# Nanobody design against a Chloroflexota SbsA Ig-like domain

The site considered here is made largely of loops, in which acidic side chains sit among small polar residues and scattered hydrophobic ones. A binder has to cover this mixed surface while making up for the water it displaces from the polar groups. The target is an SbsA Ig-like domain-containing protein from Chloroflexota, possibly just one domain of it, and the binder is a nanobody (VHH). All structures and binding effects are computed rather than measured, and may be mistaken.

Target sequence: MARNQVTPTSGLSTSENSETATFTVALATVPEFAVDVAITSLDVTEGLVRIPSGTSASSLTLSFAADISALTPQTVVVAGQSYDVGTEPAGTVYTVQVGSVSSSDTGYAAIDPDNIVATNLDFP

Starting nanobody: EVQLQASGGGFVQPGGSLRLSCAASGYTLKYMSVGWFRQAPGKEREFVSAIGFKGSGSTYYADSVKGRFTISRDNSKNTVYLQMNSLRAEDTATYYCAPISERYLGNPNVKPKYWGQGTQVTVSS

Numbering is sequential along each chain, with no antibody scheme applied. Mutations are always in the binder. Each design is built from and compared with the reference, the best design so far. Initially this is the starting nanobody, which has no reliable modelled position on the target, so its contacts are unknown.

## Design 1: p.Pro99Gly, p.Ser101Thr, p.Tyr104Trp

These CDR3 mutations free the backbone at Pro99, add a methyl group to Ser101 and enlarge the ring of Tyr104. The combination ranks lower than the reference. Its binding mode is also undefined, and no single mutation can be blamed.

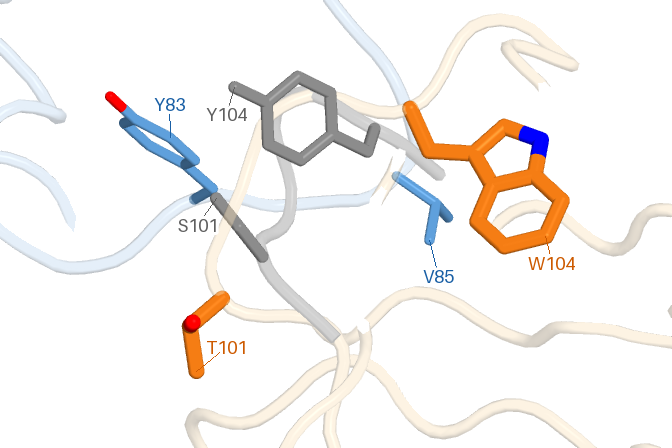
p.Tyr104Trp and p.Ser101Thr with target Tyr83 and Val85; in close-ups, old side chains are gray, new ones orange and target residues blue. Throughout, dashed lines are the polar contacts of just the one model drawn; a bond that most other predictions lack is treated as absent in the text.

## Design 2: p.Tyr31Met, p.Pro112Ile

Tyr31 in CDR1 becomes a flexible methionine, and Pro112 in CDR3 a branched isoleucine. The calculation disfavors the pair. No dependable interface emerges to explain why.

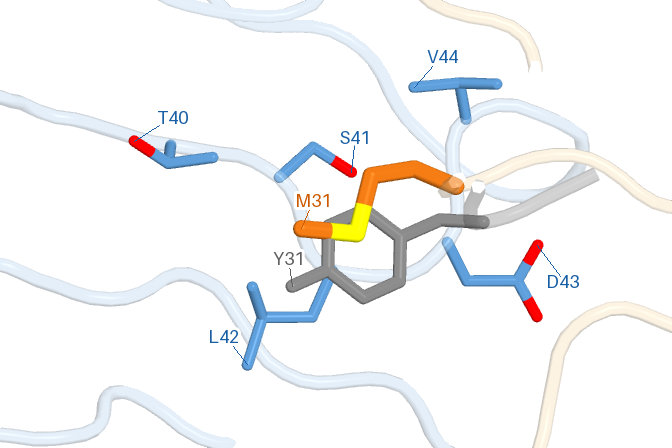
p.Tyr31Met with target residues Thr40 to Val44.

## Design 3: p.Tyr27Ile, p.Thr28Ser

In CDR1, Tyr27 becomes aliphatic and Thr28 loses a methyl group. The change is predicted to be roughly neutral. Placement on the target remains uncertain, and the reference stays.

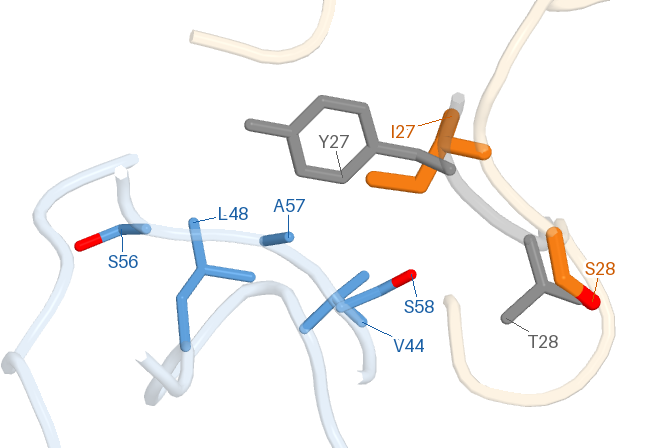
p.Tyr27Ile and p.Thr28Ser with target Val44, Leu48 and Ser56 to Ser58.

## Design 4: p.Tyr31Leu, p.Ser101Glu, p.Arg103Met

Tyr31 becomes leucine, while CDR3 gains an acid at Ser101 and loses the positive charge of Arg103. This design underperforms in silico and has no settled pose. A more negative loop may suit an acidic site poorly, though the mutations cannot be separated here.

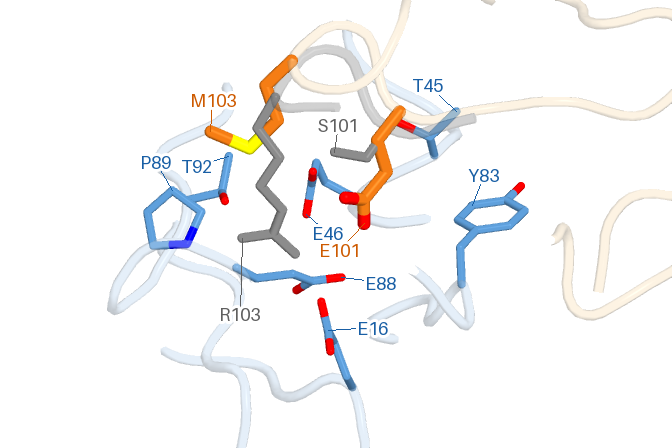
p.Arg103Met and p.Ser101Glu with target residues including Glu16, Glu46 and Glu88.

## Design 5: p.Tyr31Val, p.Tyr104Ile

Tyrosines in CDR1 and CDR3 give way to smaller, β-branched side chains. Together they are expected to reduce affinity. The model offers no trustworthy contacts to account for this.

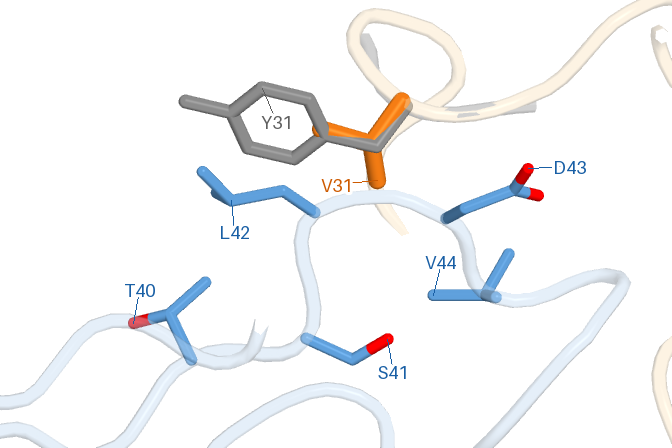
p.Tyr31Val with target residues Thr40 to Val44.

## Design 6: p.Tyr31Phe

This mutation removes only the hydroxyl of Tyr31. The design ranks about level with the reference and is not carried forward. It does yield a pose: binder Phe31 rests against target Thr40 and Leu42 and forms a main-chain hydrogen bond with target Val44. The hydroxyl appears dispensable.

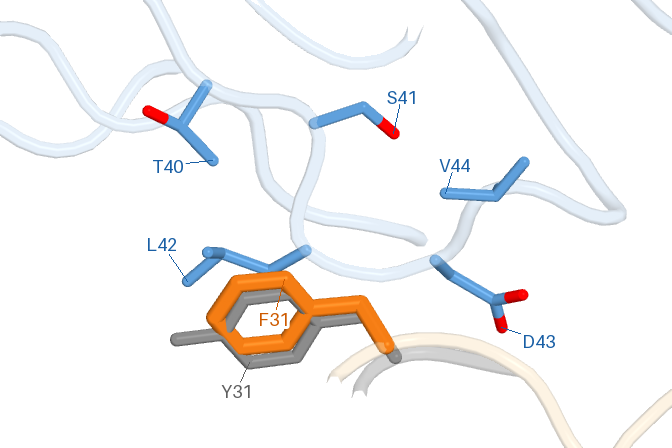
p.Tyr31Phe with target residues Thr40 to Val44.

## Design 7: p.Val110Tyr, p.Tyr114Arg

Late in CDR3, Val110 becomes a bulky aromatic and Tyr114 acquires a positive charge. The pair is predicted to be deleterious. With the binding mode unresolved, the cause is unclear.

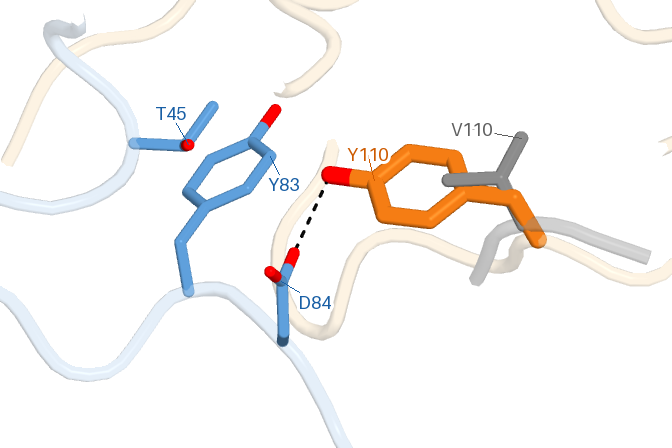
p.Val110Tyr with target Thr45, Tyr83 and Asp84.

## Design 8: p.Tyr31Leu

Leucine replaces Tyr31, this time alone. The design ranks lower and cannot be placed reliably. Since phenylalanine is tolerated, this position may need a flat ring more than hydrophobicity alone.

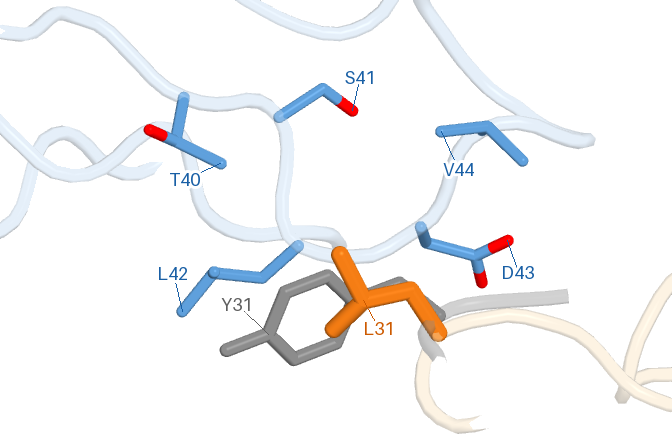
p.Tyr31Leu with target residues Thr40 to Val44.

## Design 9: p.Tyr27His, p.Tyr31Leu, p.Tyr104Gly

Tyr27 and Tyr31 in CDR1 become histidine and leucine, and Tyr104 in CDR3 loses its side chain. The set is disfavored by the calculation, again without a clear pose. p.Tyr31Leu is unfavorable by itself, so little can be inferred about the other mutations.

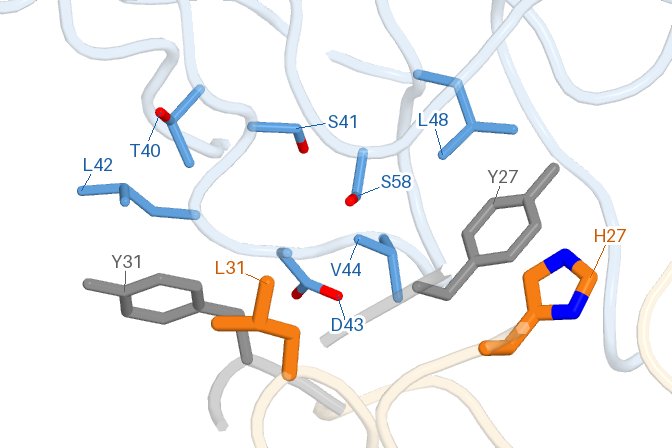
p.Tyr31Leu and p.Tyr27His with target Thr40 to Val44, Leu48 and Ser58.

## Design 10: p.Ser101Lys, p.Tyr104Arg

Ser101 and Tyr104 in CDR3 both become long, basic residues. The design outperforms the reference by a large margin in silico and replaces it.

The model now defines an interface. Binder Lys101 forms salt bridges with target Glu16 and Glu46, hydrogen-bonds to the backbone of target Thr45 and Gln81, and lies against target Glu46 and Asp84. Binder Arg104 lies along target Asp84 and forms a salt bridge with it. Charge complementarity probably anchors the loop, although this design does not apportion the credit.

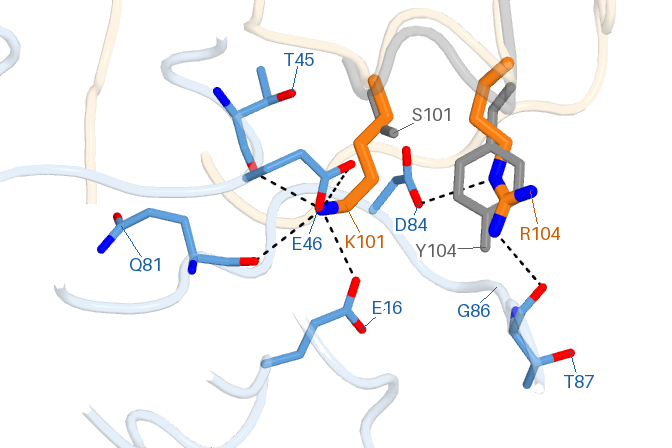
p.Ser101Lys and p.Tyr104Arg with target residues including Glu16, Thr45, Glu46, Gln81 and Asp84.

## Design 11: p.Tyr27Asn, p.Ile100Leu, p.Pro112Leu

In the reference, binder Tyr27 sits against target Leu48 and Ala57 and hydrogen-bonds to the backbone of target Ser56. In CDR3, Ile100 grazes target Thr45, and Pro112 grazes target Tyr83 and Asp84. The three mutations together are expected to enhance affinity, and this becomes the reference.

Binder Asn27 only brushes target Ser58, and both leucines keep the marginal contacts of their predecessors. Elsewhere, binder Val2 shifts its packing from target Tyr83 to Val44, and binder Arg104 reaches target Gly86. Binder Lys101 and Tyr114 lose packing against target Asp84 and Tyr83, respectively. These rearrangements do not clearly explain the gain.

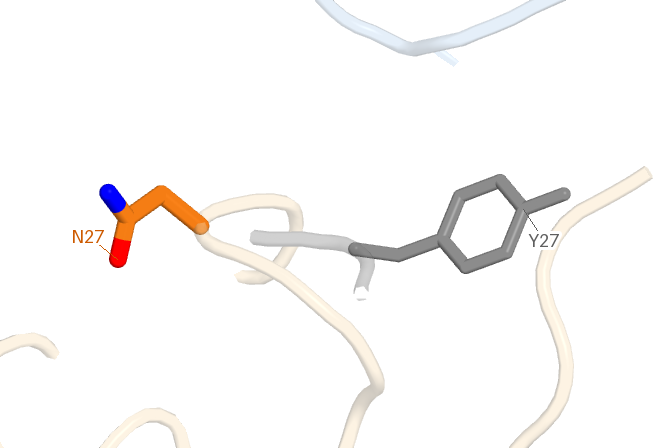
p.Tyr27Asn, with no target residue near enough to be drawn.

## Design 12: p.Tyr114Lys

Binder Tyr114, at the end of CDR3, makes only glancing contact with target Ser82 and Tyr83. Lysine here is predicted to be beneficial and is carried forward into the new reference.

Lys114 has no persistent target contact. However, binder Glu1 gains a backbone hydrogen bond to target Gln81, binder Asn27 bonds to the backbone of target Ser58, and binder Val2 moves from target Val44 to Leu48. The benefit may come from this reseating or from long-range attraction to the acidic surface. Arginine here is part of the lower-ranking design 7, but with another mutation and a different background.

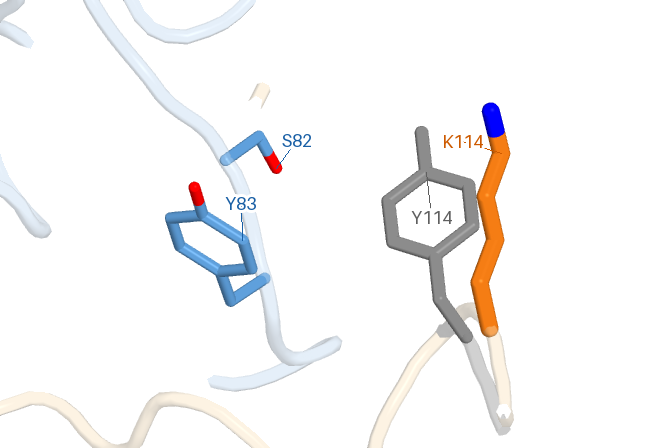
p.Tyr114Lys with target Ser82 and Tyr83.

## Design 13: p.Tyr31Val

Binder Tyr31 rests on target Thr40 and Leu42 and shares a main-chain hydrogen bond with target Val44. Shortening it to valine is disfavored by the calculation.

Val31 keeps that bond and contacts target Leu42 and Val44, but no longer Thr40. The contacts that binder Glu1, Val2 and Asn27 gain in design 12 disappear, with Val2 returning to target Val44. As with leucine, a smaller aliphatic group seems a poor substitute for the ring.

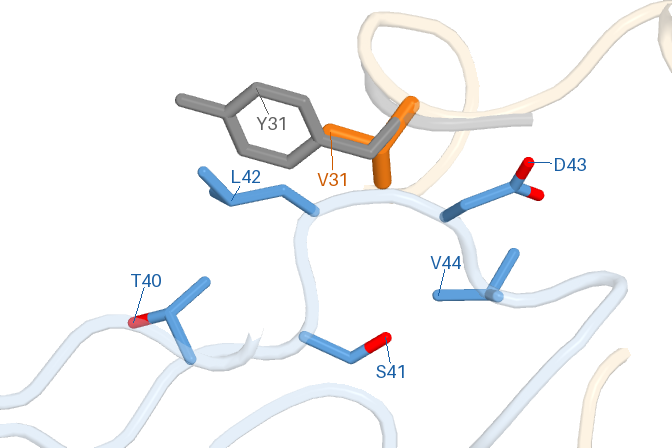
p.Tyr31Val with target residues Thr40 to Val44.

## Design 14: p.Tyr31Asp, p.Phe53Asp, p.Arg104Ser

Binder Tyr31 covers target Thr40 and Leu42, and Phe53 in CDR2 leans on target Asp43. Binder Arg104 contacts target Gly86 and forms salt bridges with target Asp84 and Glu88. Replacing all three is expected to reduce affinity sharply.

The pose is no longer reliable. Lost aromatic packing, lost salt bridges and new carboxylates facing an acidic surface could all contribute.

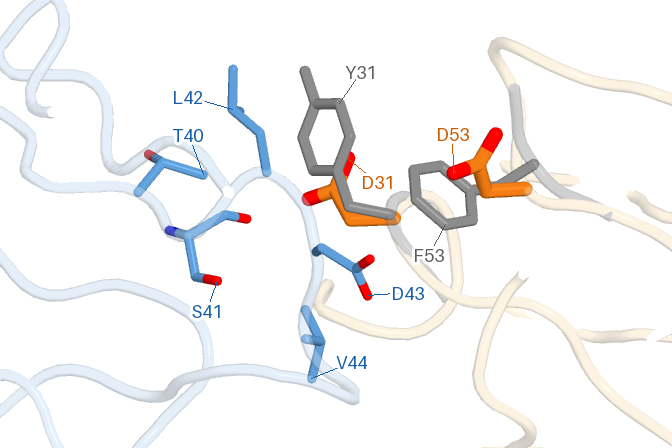
p.Tyr31Asp and p.Phe53Asp with target residues Thr40 to Val44.

## Design 15: p.Lys101Gly

Binder Lys101 pairs with target Glu16 and Glu46 and hydrogen-bonds to the backbone of target Thr45 and Gln81. With glycine in its place, the design ranks far lower.

This single mutation leaves the nanobody without a defined binding mode, which suggests that the lysine's ammonium group is a central anchor. Glycine's flexibility may add to the penalty.

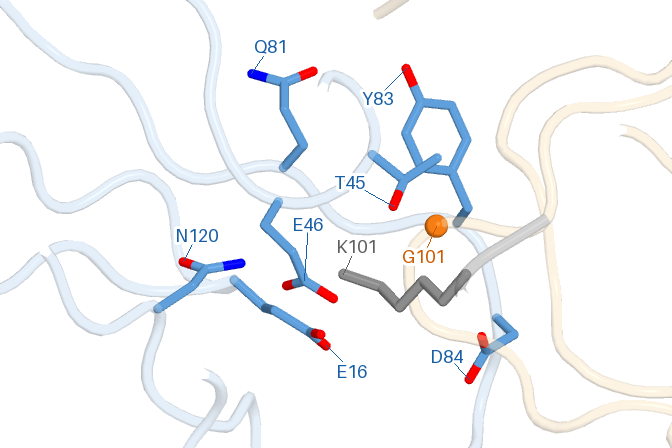
p.Lys101Gly with target residues including Glu16, Thr45, Glu46 and Gln81.

## Design 16: p.Gly26Gln

Binder Gly26 in CDR1 just skims target Ser58. The glutamine variant underperforms in silico.

Gln26 finds no stable partner, and binder Glu1, Val2 and Asn27 undergo the same contact changes as in design 13. Glycine may permit a backbone shape that seats this edge of the nanobody.

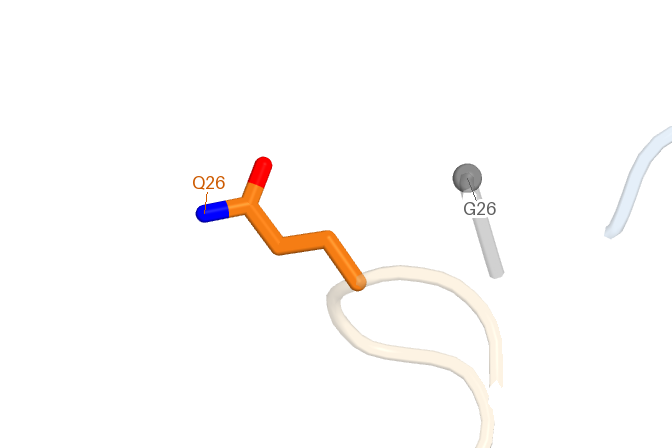
p.Gly26Gln, with no target residue near enough to be drawn.

## Design 17: p.Leu100Phe

Binder Leu100 in CDR3 has only a faint contact with target Thr45. An aromatic ring here is predicted to be deleterious.

Phe100 touches Thr45 just as lightly, while binder Arg103 gains packing against target Thr92. The contacts do not explain the decline.

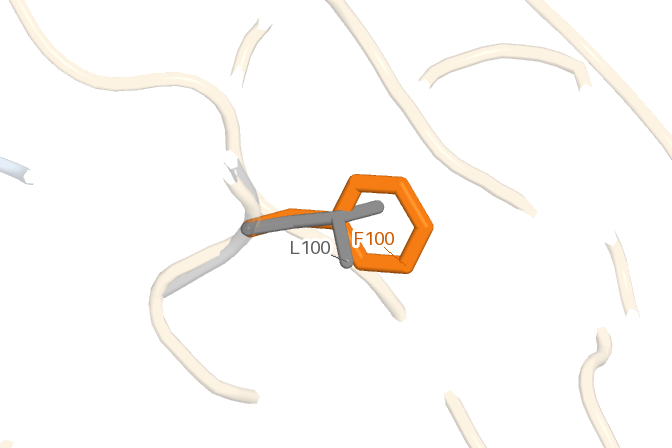
p.Leu100Phe, with no target residue near enough to be drawn.

## The best design

Design 12 is the best overall, ranking far above the start with a confidently predicted interface. It carries p.Tyr27Asn, p.Ile100Leu, p.Ser101Lys, p.Tyr104Arg, p.Pro112Leu and p.Tyr114Lys.

Final nanobody: EVQLQASGGGFVQPGGSLRLSCAASGNTLKYMSVGWFRQAPGKEREFVSAIGFKGSGSTYYADSVKGRFTISRDNSKNTVYLQMNSLRAEDTATYYCAPLKERRLGNPNVKLKKWGQGTQVTVSS

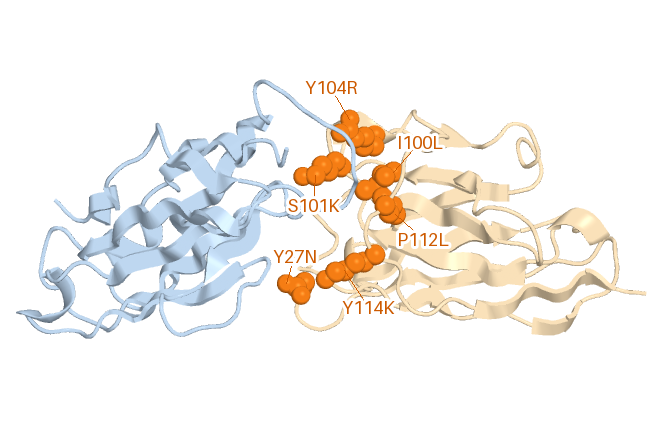
The final complex, with the target pale blue, the binder pale orange and side chains that differ from the start as orange spheres.

## What this target wants from a binder

The predictions favor a CDR3 with long, basic side chains facing the target's acids. The strongest evidence is for binder Lys101, between target Glu16 and Glu46. Binder Arg103 pairs with target Glu16, Glu46 and Glu88, and binder Arg104 with target Asp84 and Glu88, though neither is mutated alone. Lysine is also preferred to tyrosine at binder position 114, despite lacking a steady contact.

Around this charged core, the models favor an aromatic ring at binder position 31, over target Thr40 and Leu42. Binder Met32 and Phe53 cover target Val44 and Asp43. Binder Lys111 and Lys113 form main-chain hydrogen bonds with target Val85 and Tyr83, while the binder's N-terminus and Asn27 hold the edge near target Tyr83, Leu48 and Ser58.

The calculations argue against removing Lys101, placing leucine or valine at binder position 31, or enlarging Gly26 to glutamine or Leu100 to phenylalanine. Added acidic residues also look unpromising, although they appear only alongside other mutations.